Student: Which surface of the target does this nanobody cover?

Tutor: A mostly helical face of acyl-CoA-binding protein from a Deltaproteobacteria bacterium, where hydrophobic side chains lie among charged ones. All the structures and binding effects we discuss are computed, not measured.

Student: The target sequence is: MVLNDDFKSAAERVTQLPKRPPNDILLQLYALFKQSTVGDVTGDRPGFADFEGRAKFDAWNKLQGKSADEAKQEYISLVEKLEQDAAG

The starting binder is: QVQLQESGGGLVQTGGSLRLSCKASGRTDIIEAMAWSRQAPGKQREFVASILLALGITYYSGSVKGRFTVSRDNAKETVYLQMNDLKPEDSAVYYCAASSSIIYPRDLSYFKYWGRGTQVTVSS

Backbone model:
Amino acid sequence: MVLNDDFKSAAERVTQLPKRPPNDILLQLYALFKQSTVGDVTGDRPGFADFEGRAKFDAWNKLQGKSADEAKQEYISLVEKLEQDAAG
Amino acid sequence: QVQLQESGGGLVQTGGSLRLSCKASGRTDIIEAMAWSRQAPGKQREFVASILLALGITYYSGSVKGRFTVSRDNAKETVYLQMNDLKPEDSAVYYCAASSSIIYPRDLSYFKYWGRGTQVTVSS
């Protein structure tokens, strides 16, 4: 399918960005990726000391109910925006 | 808490093949990428290959591309490194690593979990 091919391409290209995205963008990329590949978050929120794990869980949890196709499209759009910003 | 166990190392002649395995256990639900690195005596550890587990996207160093293949099992808890056309310069301890990051799968600094390593020796 074109969408799945485009999503896989975006996932590869994001690893080649010249600058590390800001942390909030990294969390958004993570959350959209997980919603695209796994679906809604499951399990318990990580404990207090695991700040990174909690942030990832919370970002993914905000996407609960979003379809895989919608998440893939948003992931692709975010990667394309990051690529456009890097080119400018 | 993630544990990684490598296996499959050994002695092989130049031009031969080996297949390494790495089994992940513990909190495997948090692993997004797995990688192979290697370190020869007197040399710095170097990236060999990695895979983004969800989509099976693979990455290789230039020195191994075309000769080595990284893959994963259906459960995405074991990764393999098929090493073909082995050369003496491939001799090293090969380490399995895991990351909870989907960004920079070639950057070993993003890999927080490491195995104990398995020795690969390629004789002339």
């Amino acid at each position: 399918m074109v969408l799945n091919d485009d999503f896989k391409s975006a996932a590869e290209r994001v690893t080649q960005l010249p600058k590390r995205p800001p942390n909030d963008i990294l969390l958004q990329l993570y959350a959209l990726f997980k919603q695209s590949t796994v679906g809604d978050v499951t399990g318990d929120r990580p404990g207090f000391a695991d700040f990174e794990g909690r942030a990832k869980f919370d970002a993914w949890n905000k996407l609960q109910g979003k379809s895989a196709d919608e998440a893939k499209q948003e992931y692709i759009s975010l990667v394309e925006k990051l690529e456009q910003d890097a080119a400018g | 808490q993630v544990q990684l166990q490598e296996s499959g190392g050994g002695l092989v002649q130049t031009g031969g093949s080996l297949r390494l395995s790495c089994k992940a256990s513990g909190r495997t639900d948090i692993i997004e990428a797995m990688a192979w690195s290697r370190q020869a005596p007197g040399k710095q550890r170097e990236f060999v290959a990695s895979i983004l587990l969800a989509l099976g996207i693979t990455y290789y160093s230039g020195s191994v591309k075309g000769r080595f293949t990284v893959s994963r099992d259906n459960a995405k808890e074991t990764v393999y490194l098929q090493m073909n056309d082995l050369k003496p310069e491939d001799s090293a301890v090969y380490y399995c690593a895991a990351s909870s990051s989907i960004i920079y799968p070639r950057d070993l600094s993003y890999f927080k979990y490491w195995g104990r390593g398995t020795q690969v020796t390629v004789s002339s």

Numbering is sequential along each chain, with no antibody scheme. In round one, what's the binding outcome of changing the binder's alanine 54 to phenylalanine and isoleucine 57 to proline?

Tutor: A large predicted reduction, with no reliable pose. In CDR2, Ala54 originally rests against target Phe33 and Thr37, and Ile57 against target Lys8, Ala11 and Glu12. Phenylalanine may crowd its site, or proline may distort the loop.

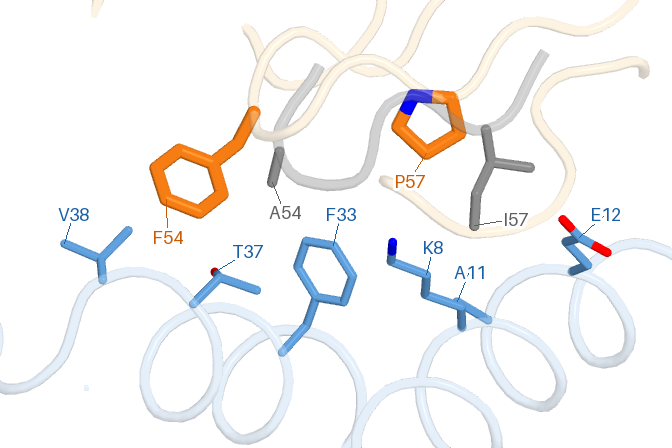
Alanine 54 to phenylalanine and isoleucine 57 to proline near target Ala11 and Phe33, with old side chains gray, new ones orange and target residues blue. Here and below, any dashes link polar atoms that lie close in one sampled model; the description keeps to bonds found in a majority of the models.

Student: What happens to affinity with proline 105 to isoleucine?

Tutor: Predicted affinity rises sharply, making this the running best. This CDR3 position loses its contact with target Thr15, while binder Tyr59 gains a hydrogen bond to that threonine. The benefit may be indirect, with proline's removal letting the loops settle differently.

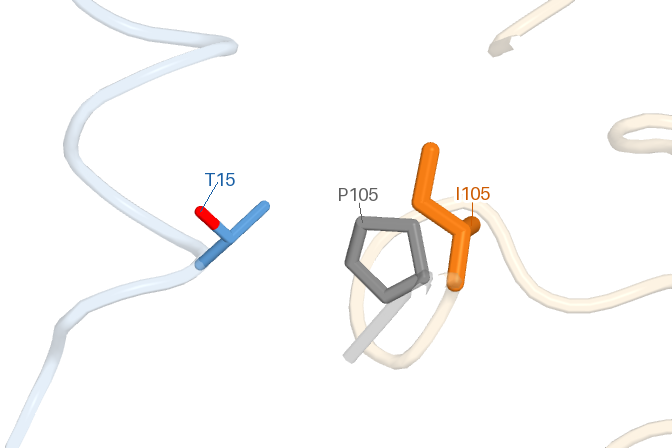
Proline 105 to isoleucine beside target Thr15.

Student: Would leucine 52 to arginine, tyrosine 104 to arginine and tyrosine 110 to glutamine bind better or worse than the running best?

Tutor: Far worse, by prediction, and without a dependable pose. Leu52 normally touches target Phe33, while both tyrosines engage target Arg20. The new arginines plausibly put charge against a hydrophobic patch and beside another positive charge.

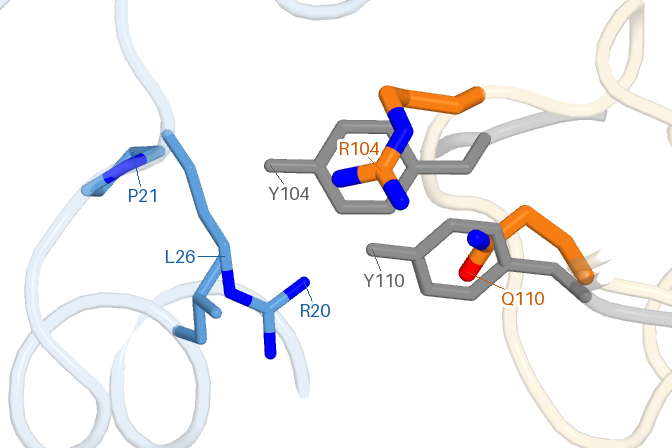
Tyrosine 104 to arginine and tyrosine 110 to glutamine, overlaid on the earlier pose near target Arg20.

Student: Do alanine 33 to serine and isoleucine 103 to tyrosine compromise recognition?

Tutor: Yes, modelled recognition suffers. Binder position 33 makes no lasting contact either way. In CDR3, Tyr103 meets target Leu26 where isoleucine meets target Val14, so the larger ring may fit less well.

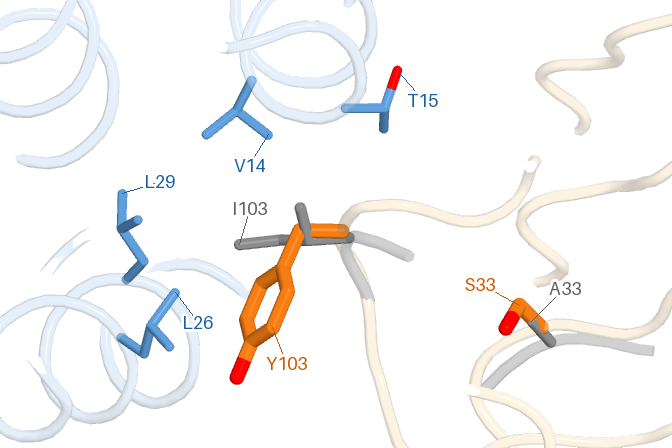
Alanine 33 to serine and isoleucine 103 to tyrosine, with target Val14 and Leu26.

Student: Could leucine 55 to glutamine and arginine 106 to valine give a tighter hold?

Tutor: No, a much looser hold is predicted, with no clear placement. Arg106 only grazes target Thr15 and Gln16, whereas Leu55 nestles against target Phe7 and Phe33. I suspect polar glutamine suits those rings poorly, though neither substitution is tested alone.

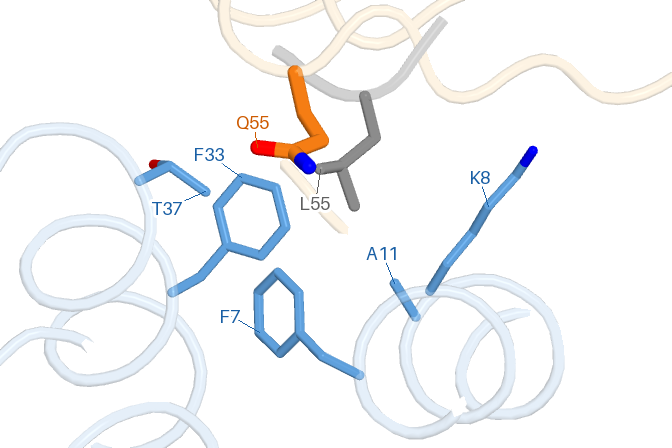
Leucine 55 to glutamine near target Phe7 and Phe33.

Student: Would swapping in glutamate 32 to phenylalanine and isoleucine 103 to methionine improve our hit?

Tutor: No, it's a major computed setback, leaving the pose uncertain. Phenylalanine cannot reproduce the salt bridge from CDR1's Glu32 to target Lys34, and flexible methionine may replace Ile103 poorly against target Val14.

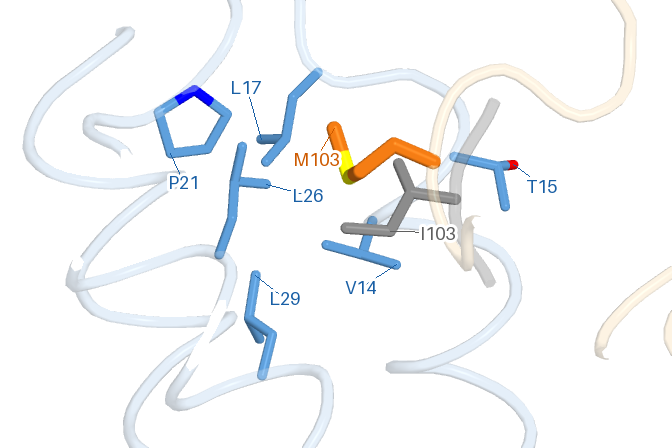
Isoleucine 103 to methionine near target Val14 and Leu26.

Student: What's the outcome of leucine 52 to arginine, isoleucine 103 to phenylalanine and tyrosine 104 to phenylalanine?

Tutor: A steep reduction in predicted binding, and no convincing complex. The original residues lie against target Phe33, Val14 and Arg20 respectively. Charge at 52 and a ring at 103 are again suspects, but this round cannot apportion blame.

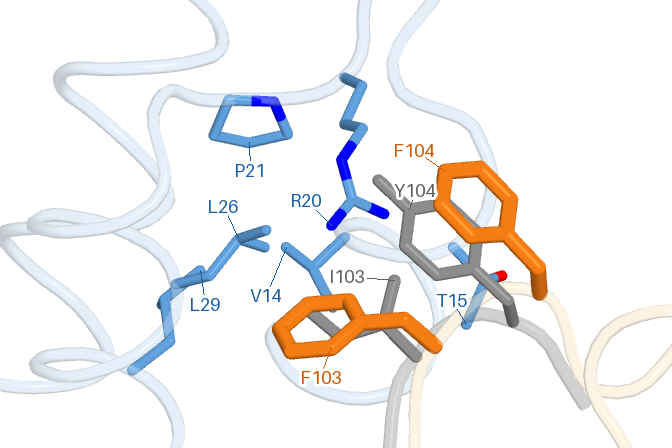
Isoleucine 103 and tyrosine 104 to phenylalanine, overlaid on the earlier pose near target Val14 and Arg20.

Student: What happens to affinity with aspartate 29 to serine and serine 100 to aspartate?

Tutor: Predicted affinity rises, and both join Ile105 in the running best. Asp100 keeps the backbone hydrogen bond to target Lys56 and trades serine's other hydrogen bond for a salt bridge, which may outweigh repulsion from nearby target Glu52. Binder Ile103 also gains contact with target Leu29. Binder position 29 has no steady contact before or after.

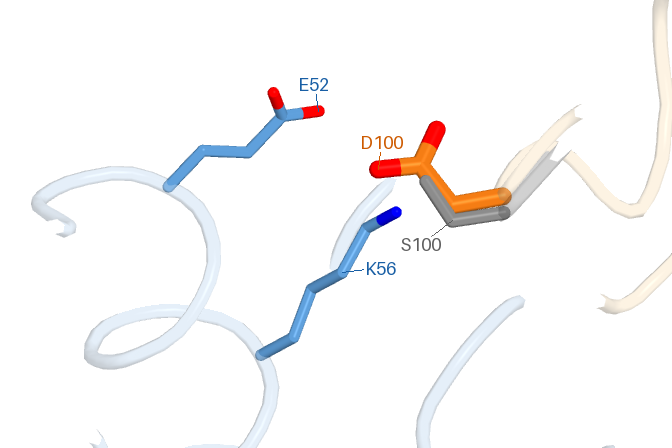
Serine 100 to aspartate beside target Glu52 and Lys56.

Student: Would leucine 52 to aspartate, isoleucine 103 to leucine and tyrosine 104 to leucine bind better or worse?

Tutor: Much worse in the predictions, with the pose unresolved. Aspartate seems ill-suited to Leu52's place against target Phe33. The leucines may also disturb Ile103's fit against target Val14 and Leu29, and Tyr104's against target Arg20 and Leu26.

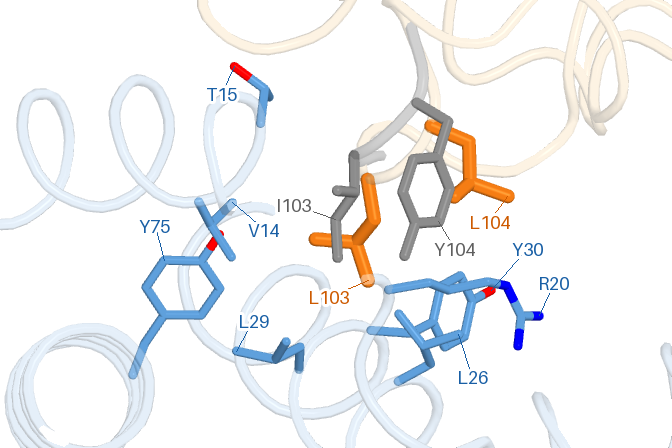
Isoleucine 103 and tyrosine 104 to leucine near target Val14, Arg20 and Leu26.

Student: Does glutamate 32 to tyrosine alone compromise recognition?

Tutor: Yes, predicted recognition is badly compromised, and no trustworthy pose emerges. This isolates position 32, suggesting that its salt bridge to target Lys34 is an anchor that a bulky, neutral ring cannot replace.

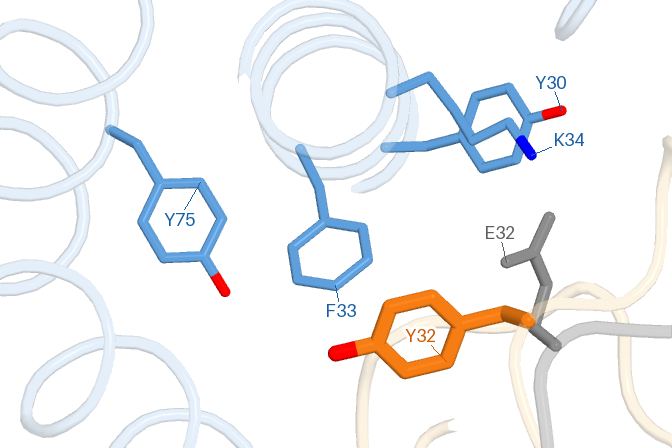
Glutamate 32 to tyrosine near target Tyr30 and Lys34.

Student: Could glutamate 32 to tyrosine with tyrosine 59 to glutamine tighten the hold?

Tutor: No, the expected hold is far looser, again without a settled pose. Besides the salt bridge, this removes CDR2's Tyr59, which hydrogen-bonds to target Thr15 and the target's Glu12 backbone. The substitution at 32 could explain the drop by itself.

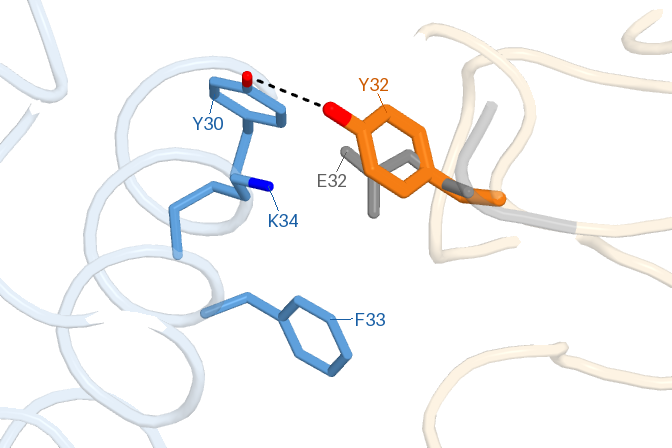
Glutamate 32 to tyrosine beside target Phe33 and Lys34.

Student: Would leucine 55 to lysine, isoleucine 103 to valine and tyrosine 104 to aspartate improve our hit?

Tutor: No, a large setback is predicted, with no credible placement. Lysine brings charge to Leu55's site by target Phe7 and Phe33, while the smaller CDR3 residues probably cover less of target Val14, Leu26 and Leu29.

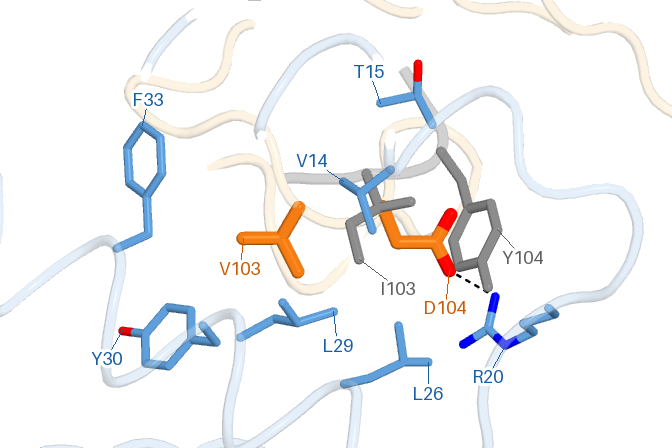
Isoleucine 103 to valine and tyrosine 104 to aspartate near target Val14 and Arg20.

Student: What's the outcome of tyrosine 59 to threonine, aspartate 100 to alanine and tyrosine 104 to aspartate?

Tutor: A reduction in computed binding. Asp104 gains a salt bridge to target Arg20, but Ala100 loses the one to target Lys56, keeping only the backbone bond. Thr59 lacks tyrosine's contacts with target Glu12 and Thr15. The losses apparently outweigh the gains.

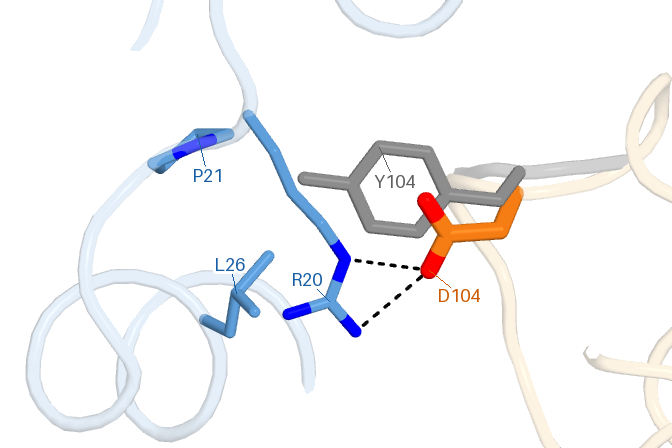
Tyrosine 104 to aspartate near target Arg20, Pro21 and Leu26.

Student: What happens to affinity with tyrosine 59 to phenylalanine, arginine 106 to asparagine and tyrosine 110 to glutamate?

Tutor: Modelled affinity rises, so all three enter the running best. Glu110 forms a salt bridge with target Arg20, which Tyr110 by now only brushes. Phe59 and Asn106 give up hydrogen bonds to target Thr15, but the ring lies against target Glu12 and Thr15, and binder Tyr104 gains a backbone hydrogen bond to that threonine. The charge pair may help, though no substitution is isolated.

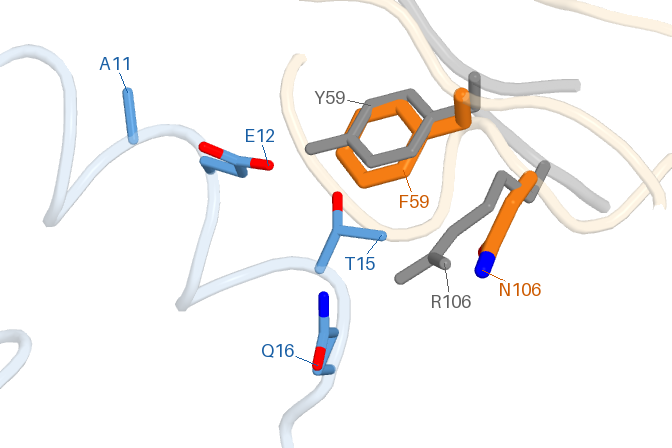
Tyrosine 59 to phenylalanine and arginine 106 to asparagine near target Glu12 and Thr15.

Student: Would alanine 54 to glutamine, isoleucine 57 to histidine and asparagine 106 to serine bind better or worse?

Tutor: Far worse, as modelled. Gln54 and His57 keep their neighbours, and histidine adds a hydrogen bond to the target's Lys8 backbone. Ser106 loses a faint touch on target Thr15, while binder Tyr104 loses its backbone bond there and its contact with target Pro21. These changes don't fully explain so large a drop.

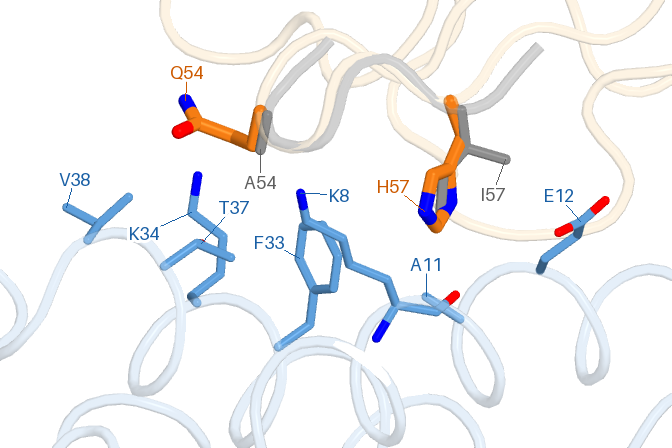
Alanine 54 to glutamine and isoleucine 57 to histidine near target Lys8, Phe33 and Thr37.

Student: Do leucine 55 to aspartate, isoleucine 57 to aspartate and aspartate 100 to glutamine compromise recognition?

Tutor: Yes, predicted recognition deteriorates severely, leaving no firm pose. Carboxylates replace hydrophobic groups against target Phe7, Ala11 and Phe33, where shedding water is probably costly, and neutral Gln100 cannot form the salt bridge to target Lys56.

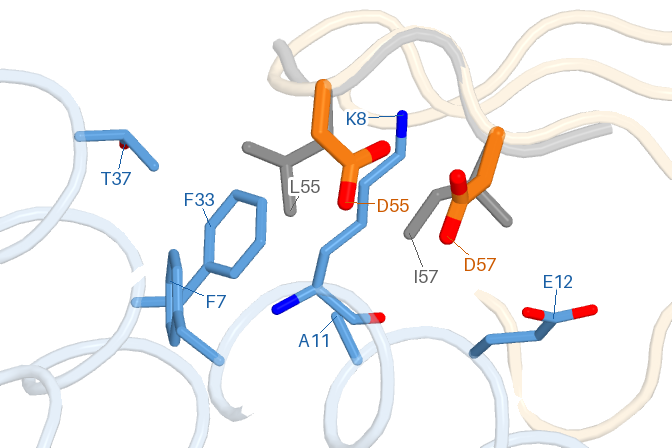
Leucine 55 and isoleucine 57 to aspartate, overlaid on the earlier pose near target Phe7, Ala11 and Phe33.

Student: Which design is best overall?

Tutor: The one from round fourteen, carrying Ser29, Phe59, Asp100, Ile105, Asn106 and Glu110. It is predicted to bind far better than the start, with a confidently modelled interface.

Its sequence is: QVQLQESGGGLVQTGGSLRLSCKASGRTSIIEAMAWSRQAPGKQREFVASILLALGITFYSGSVKGRFTVSRDNAKETVYLQMNDLKPEDSAVYYCAASDSIIYINDLSEFKYWGRGTQVTVSS

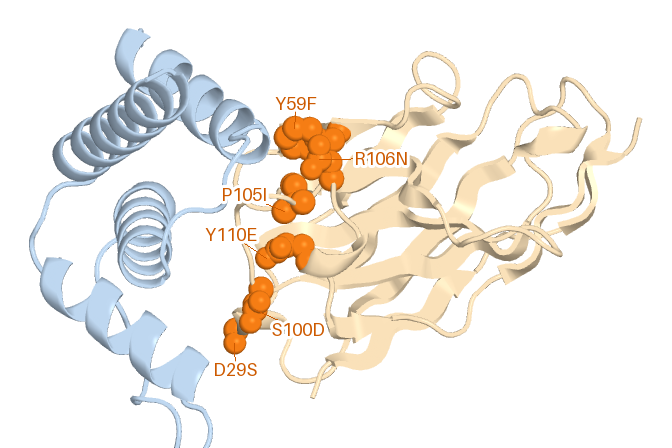
The final complex, target pale blue and binder pale orange, with side chains that differ from the start as orange spheres.

Student: So what does this target want from a binder?

Tutor: The predictions favor a hydrophobic centre with matched charges around it. In CDR2, Leu52, small Ala54 and Leu55 cover target Phe33 and its neighbours, while Ile57 and an aromatic residue at 59 follow the helix around target Glu12. In CDR3, Ile102 meets target Phe33, Ile103 meets target Val14 and Leu26, and Tyr104 lies along the loop around target Arg20. Isoleucine is preferred to proline at 105.

Acidic binder residues at 32, 100 and 110 pair with target Lys34, Lys56 and Arg20, and binder Arg27 and Lys112 with target Asp50 and Glu52. The predictions argue against rings at binder position 32, charged or polar residues at 52, 55 and 57, bulk at 54 and replacing Ile103, although only the warning about 32 rests on a substitution made alone.